The starting design, a 69-residue minibinder, lay with its first strand along the strands of its target, the exosporium leader peptide from Paenibacillus. All structures and binding changes described here were computed, not measured.

Target sequence: MVKTLDARTSQGSNGQNIVTPSFTNGVPQLFAQVGLQVNNPGMVIRTFFSGIVEVTADQLPVNGNLVIEVYRGLGSSQQLVYRAGTIVLDNPFFSPCVLSFSGSDYNVTPPVNGQLVYSVYAIFTYNPIYNVSNLRLGPESFNATVYSND

Starting binder sequence: SPEASHEVHMKDIDGVPTDVVTIAARPGSSSREEALAAARAYEAELREDHARRGTALPGQRVEFRIVIE

Co-folded model of the target and the binder:
């Protein structure tokens, strides 16, 4: 039997406000984190997640990259479980780059203390010889739901 | 048994970008005191993780809050 164990949402922005601070070139910046309670799991633990991040960039004559990474766990036991990316174009007049993603995590080892943590980082990268600026227009959100099978 | 979950929301508090870590304490059939103790233990773990990660951006603020669900 499939059971829903927990569901959590992390939302820094619903798109009505700019997120600060802006992305720093090539630096992973946490934009979402949730801890899901995993009590009495069956044999198989699965997680479904989705999220979104949005940026616009100026003074970007060569395409940049916006990547998200989803990690499972805390501390030294963190594991990368999902990565997605897109190209960021120069746009002085609001052509924002939206990275909307969905993914899953499968055969998850039951967490020792009952909390299953997902940390989501965004990495905006561009050629450092250019004086690029960016605005995190939003939205920025992430949700995860954990299930178990007997 | 008491449960603890959490969410992180970035907010601008008095002009300062702040990661607000909200820990949800859920008593279930446990006492309120037991649920708060579990949430405080979880907070300690999250604080240690934040300290280990450091921040790539100097001045990034983090606030921890506990709420009862």
């Amino acid at each position: 039997m499939v059971k829903t164990l927990d569901a959590r949402t992390s939302q820094g922005s619903n798109g009505q406000n700019i997120v600060t601070p802006s992305f720093t070139n090539g630096v992973p910046q946490l934009f979402a984190q949730v801890g899901l309670q995993v009590n009495n799991p069956g044999m198989v633990i699965r997680t479904f997640f989705s999220g979104i991040v949005e940026v616009t960039a100026d003074q970007l004559p060569v395409n940049g990259n916006l990547v998200i990474e989803v990690y499972r766990g805390l501390g030294s036991s963190q594991q990368l479980v999902y990565r997605a990316g897109t190209i960021v174009l120069d746009n002085p007049f609001f052509s924002p780059c939206v990275l909307s993603f969905s993914g899953s995590d499968y055969n998850v080892t039951p967490p020792v203390n009952g909390q299953l943590v997902y940390s989501v980082y965004a990495i905006f990268t561009y050629n450092p010889i250019y004086n690029v600026s960016n605005l995190r227009l939003g939205p920025e959100s992430f949700n995860a739901t954990v299930y178990s099978n007997d | 048994s008491p449960e603890a979950s959490h969410e992180v929301h970035m907010k601008d508090i008095d002009g300062v970008p702040t990661d607000v870590v909200t820990i949800a304490a859920r008593p279930g059939s446990s006492s309120r005191e037991e649920a708060l103790a579990a949430a405080r233990a979880y907070e300690a773990e999250l604080r240690e993780d934040h300290a280990r990660r450091g921040t790539a951006l100097p001045g990034q603020r983090v606030e921890f809050r506990i709420v009862i669900e």

The binder's His6 and Val8 formed backbone hydrogen bonds with target Gly35 and Gln33, respectively. Its first helix rested against target Leu74, Gly75 and Gln115, and its terminal Glu69 made a salt bridge with target Arg8. Each replacement was made in the binder, on the best design so far, and only improvements were carried forward.

## Design 1: His6

Checked in silico, p.His6Ile looked like a large downgrade. The histidine had hydrogen-bonded to target Gln33 and Gly35 and lain against Val34 and Val117. Isoleucine yielded no reliable pose, perhaps because its branched, nonpolar side chain fitted this partly polar site poorly.

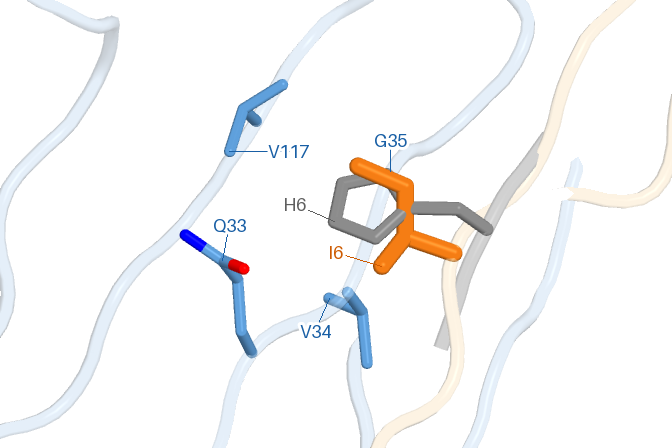
The p.His6Ile site, with the old side chain gray, the new one orange, and target Gln33, Val34, Gly35 and Val117 blue. Only one of the repeated predictions is pictured each time, with dashes for its possible hydrogen bonds; the text goes by what most predictions agree on, which may be fewer bonds.

## Design 2: Tyr42

Bearing p.Tyr42Leu, the binder was predicted to bind less strongly. The helix tyrosine had leaned on target Gln115, whereas the leucine variant could not be placed confidently. Leucine probably lacked the ring's reach and flat surface.

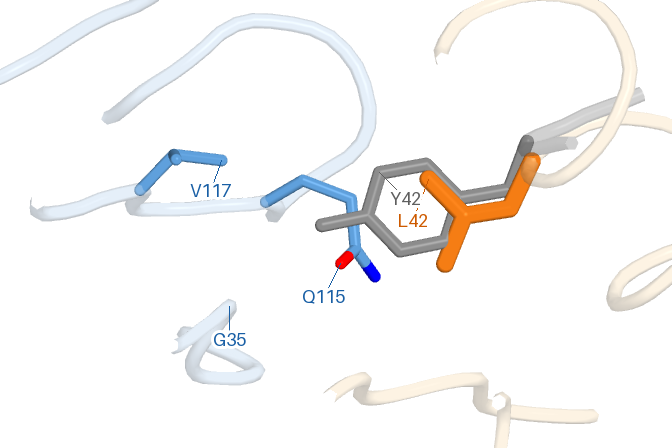
Replacement p.Tyr42Leu beside target Gly35, Gln115 and Val117.

## Design 3: His6

After p.His6Ser, the modelled binder held on about as tightly as the starting design, which remained the best design so far. Serine kept the hydrogen bonds to target Gly35 but gave up histidine's other contacts, while several helix contacts shifted. This suggested that a small polar residue preserving the strand pairing could suffice.

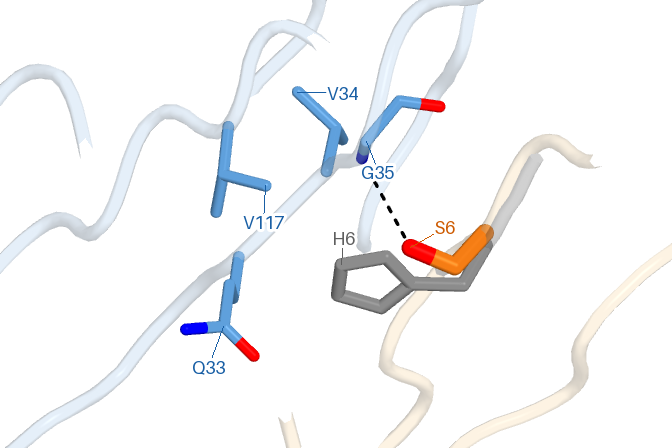
Replacement p.His6Ser with target Gln33, Val34, Gly35 and Val117.

## Design 4: Glu3

Predicted binding after p.Glu3Asp was stronger, and the replacement was kept. The loop glutamate had touched target Gln37 and hydrogen-bonded to Asn39; the shorter aspartate only grazed the target. However, binder Ser1 gained backbone hydrogen bonds to target Asn113 and Gln115, and binder Pro2 to target Gln37, so the benefit probably came from a better-seated amino terminus.

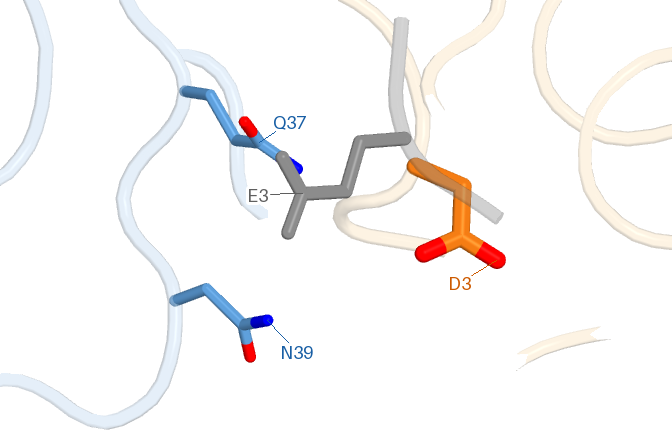
Replacement p.Glu3Asp near target Gln37 and Asn39.

## Design 5: Ala24

In silico, p.Ala24Tyr appeared to be a major step down. This second-strand alanine had scarcely reached target Arg8, and tyrosine left no dependable model of the complex. There may have been too little room for a ring.

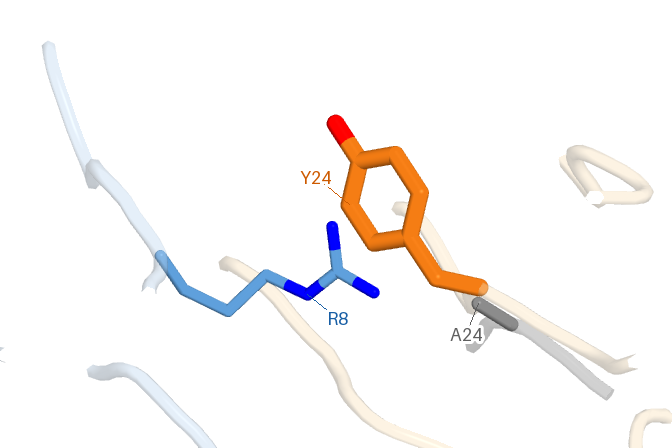
Replacement p.Ala24Tyr beside target Arg8.

## Design 6: His6

With p.His6Tyr, the binder was expected to bind far less strongly. Histidine had fitted along target Gln33 to Gly35, but no convincing arrangement emerged for tyrosine. Since serine was tolerated and isoleucine was not, size and shape seemed the likely constraints.

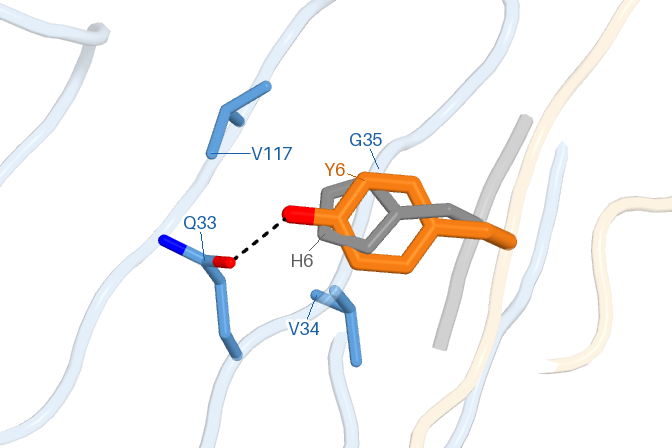
Replacement p.His6Tyr with target Gln33, Val34, Gly35 and Val117.

## Design 7: Pro2

After p.Pro2Gln, the binder's computed hold was looser than that of the best design so far. Glutamine kept proline's backbone hydrogen bond to target Gln37, added one to Asn39 and reached Asn113 and Gly114, but binder Ser1 lost its backbone pairing with target Asn113. Proline's rigidity may have helped position the terminus.

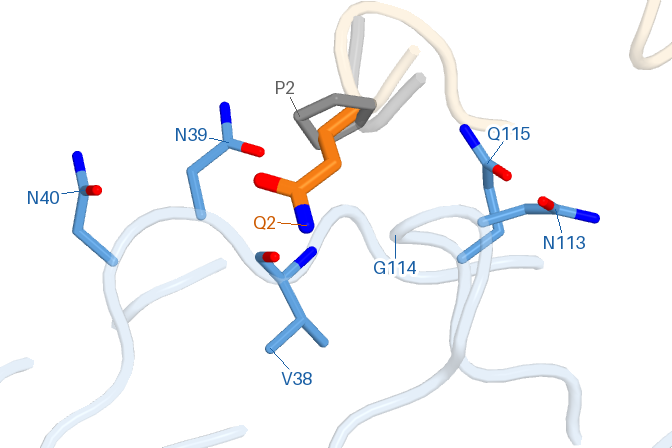
Replacement p.Pro2Gln among target Asn39, Asn113, Gly114 and Gln115.

## Design 8: Ala4

Modelled binding after p.Ala4Glu was far weaker. This first-strand position retained its backbone hydrogen bond to target Gln115, but binder Ser1 and Pro2 lost contacts with target Asn113, Gln115 and Asn39. The larger, charged side chain apparently displaced the terminus, and new contacts elsewhere did not compensate.

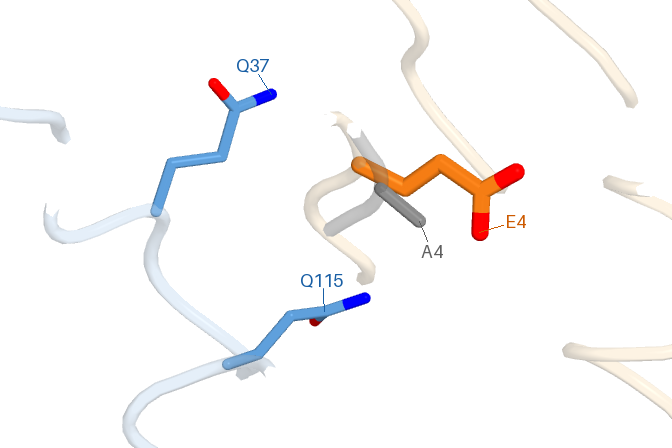
Replacement p.Ala4Glu beside target Gln37 and Gln115.

## Design 9: Met10

Assessed computationally, p.Met10Thr looked like an upgrade and was carried forward with p.Glu3Asp. Methionine had touched target Gly12 and Phe31; threonine stayed against Gly12 and paired its backbone with target Gln11. Binder Leu57 also settled against target Leu30, Phe31 and Ala32. Threonine's preference for strands plausibly helped extend the pairing.

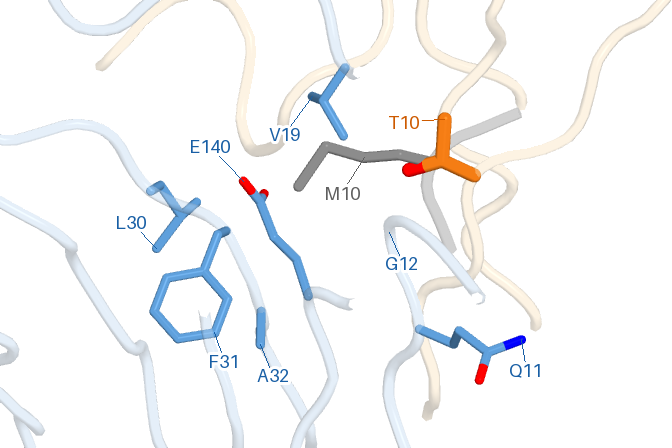
Replacement p.Met10Thr with target Gln11, Gly12, Val19 and Phe31.

## Design 10: Arg53

Carrying p.Arg53Glu, the binder was predicted to bind much less strongly. The helix arginine had only brushed target Leu30, Gln33 and Tyr121. Glutamate gained a hydrogen bond to that tyrosine, while contacts near the binder's amino terminus were lost. The local contacts did not explain so large a decline.

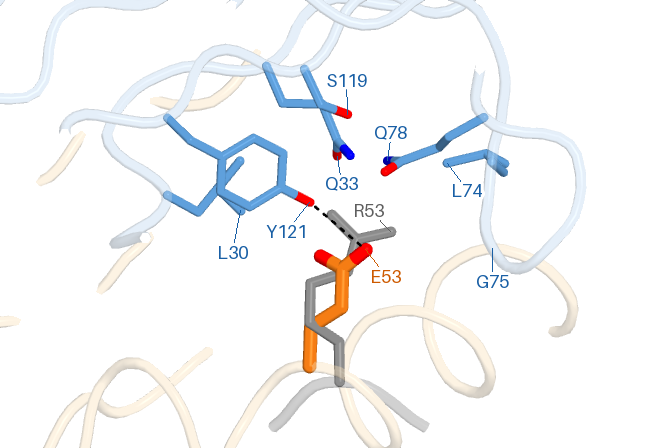
Replacement p.Arg53Glu among target Leu30, Gln33, Ser119 and Tyr121.

## Design 11: Tyr42

After p.Tyr42Asn, the modelled binder held on far more loosely than the best design so far. Tyrosine's contact with target Gln115 gave way to an uncertain pose. As with leucine, the missing aromatic surface was a plausible cause.

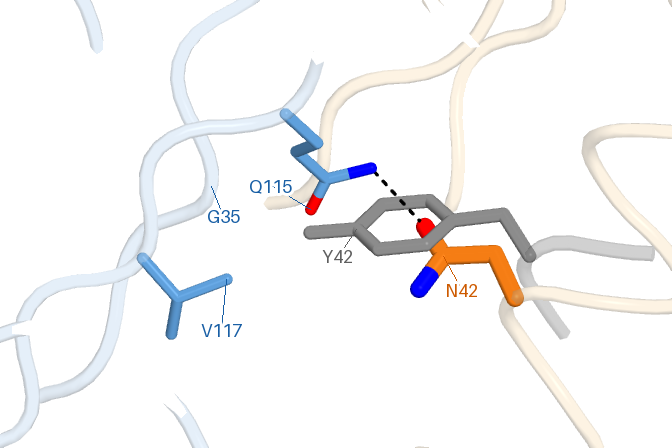
Replacement p.Tyr42Asn near target Gly35, Gln115 and Val117.

## Design 12: Pro2

Computed binding after p.Pro2Val was much weaker. Proline had engaged target Gln37 and Asn39, whereas valine made no lasting contact. Binder Asp3 took over those partners, but binder Ser1 lost its bond to target Gln115, again suggesting that proline organized the terminus.

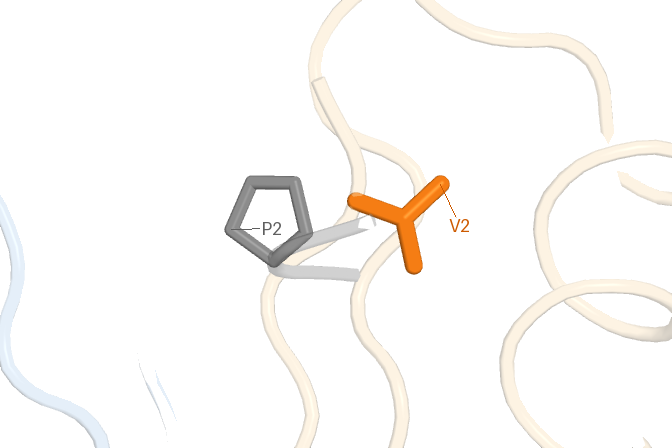
Replacement p.Pro2Val, with the old binder laid onto the new pose and no target residue close enough to draw.

## Design 13: Tyr42

Checked in silico, p.Tyr42Gln looked like a severe downgrade. With the ring that had met target Gln115 removed, the binder again had no trustworthy placement. Neither an aliphatic side chain nor either amide had substituted for tyrosine, pointing to a need for its ring.

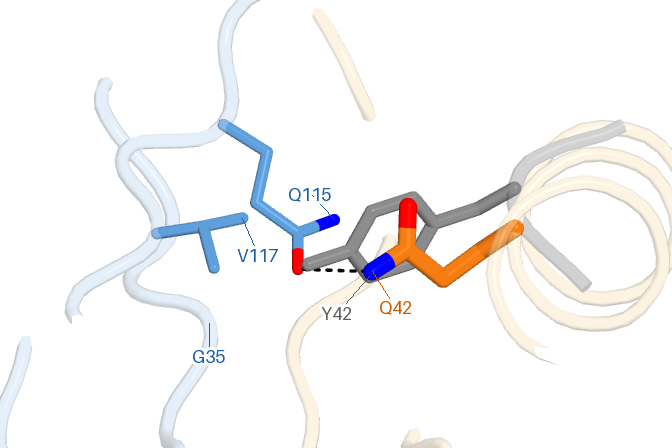
Replacement p.Tyr42Gln with target Gly35, Gln115 and Val117.

## Design 14: Glu7

Bearing p.Glu7Lys, the binder was expected to bind far less strongly. The first-strand glutamate had formed a salt bridge with target Arg8 and a hydrogen bond to the backbone of target Thr9. Lysine still touched that threonine but lost both bonds and put positive charge beside the arginine, probably causing repulsion.

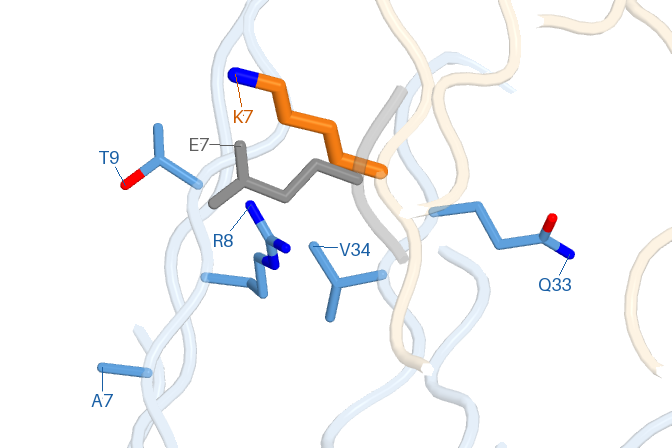
Replacement p.Glu7Lys beside target Arg8 and Thr9.

## Design 15: Glu69

After p.Glu69Leu, the predicted hold was much looser than that of the best design so far. Leucine found no stable partner in place of the terminal salt bridge to target Arg8, and binder Glu7 lost its own bridge too. The arginine appeared to favor having both acids nearby.

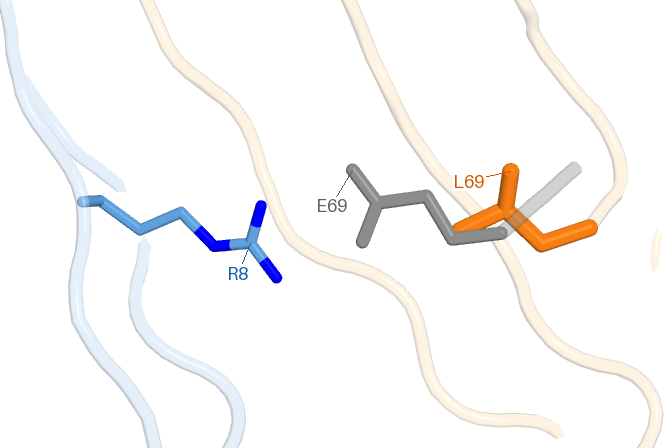
Replacement p.Glu69Leu with target Arg8.

## Design 16: Val8

Predicted binding after p.Val8Leu was stronger, and the replacement was kept. Like valine, leucine rested on target Gln33 and hydrogen-bonded through its backbone to target Ser10, but its backbone pairing moved from target Gln11 back to Gln33. Binder Thr10, Asp12 and Pro17 gained contact with target Val19, although a few other strand contacts lapsed. The longer side chain may have reseated the strand.

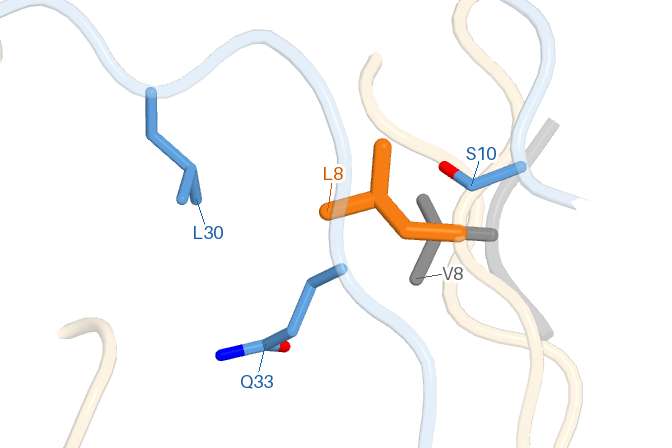
Replacement p.Val8Leu among target Ser10, Leu30 and Gln33.

## What the predictions favored

The best design overall combined p.Glu3Asp, p.Met10Thr and p.Val8Leu. It had a confidently modelled interface and was predicted to bind far more strongly than the starting design.

Final binder sequence: SPDASHELHTKDIDGVPTDVVTIAARPGSSSREEALAAARAYEAELREDHARRGTALPGQRVEFRIVIE

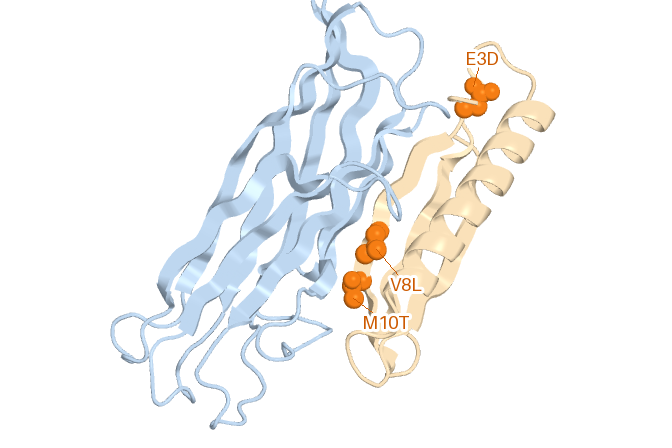
The final complex, with the target pale blue, the binder pale orange and the side chains that differ from the start as orange spheres.

The predictions favored a binder strand whose backbone paired with target Gln11, Gln33 and Gly35, carrying histidine or serine at position 6, leucine at 8 and threonine at 10. They also favored acids at binder positions 7 and 69 facing target Arg8, and tyrosine at 42 against target Gln115 and Val117. At the binder's amino terminus, rigid Pro2, short Asp3 and small Ala4 fared best.

The choices they disfavored in the binder were isoleucine or tyrosine at 6, a bulky ring at 24, glutamate at 4 or 53, removal of the rings at 2 or 42, and loss or reversal of the negative charge beside target Arg8.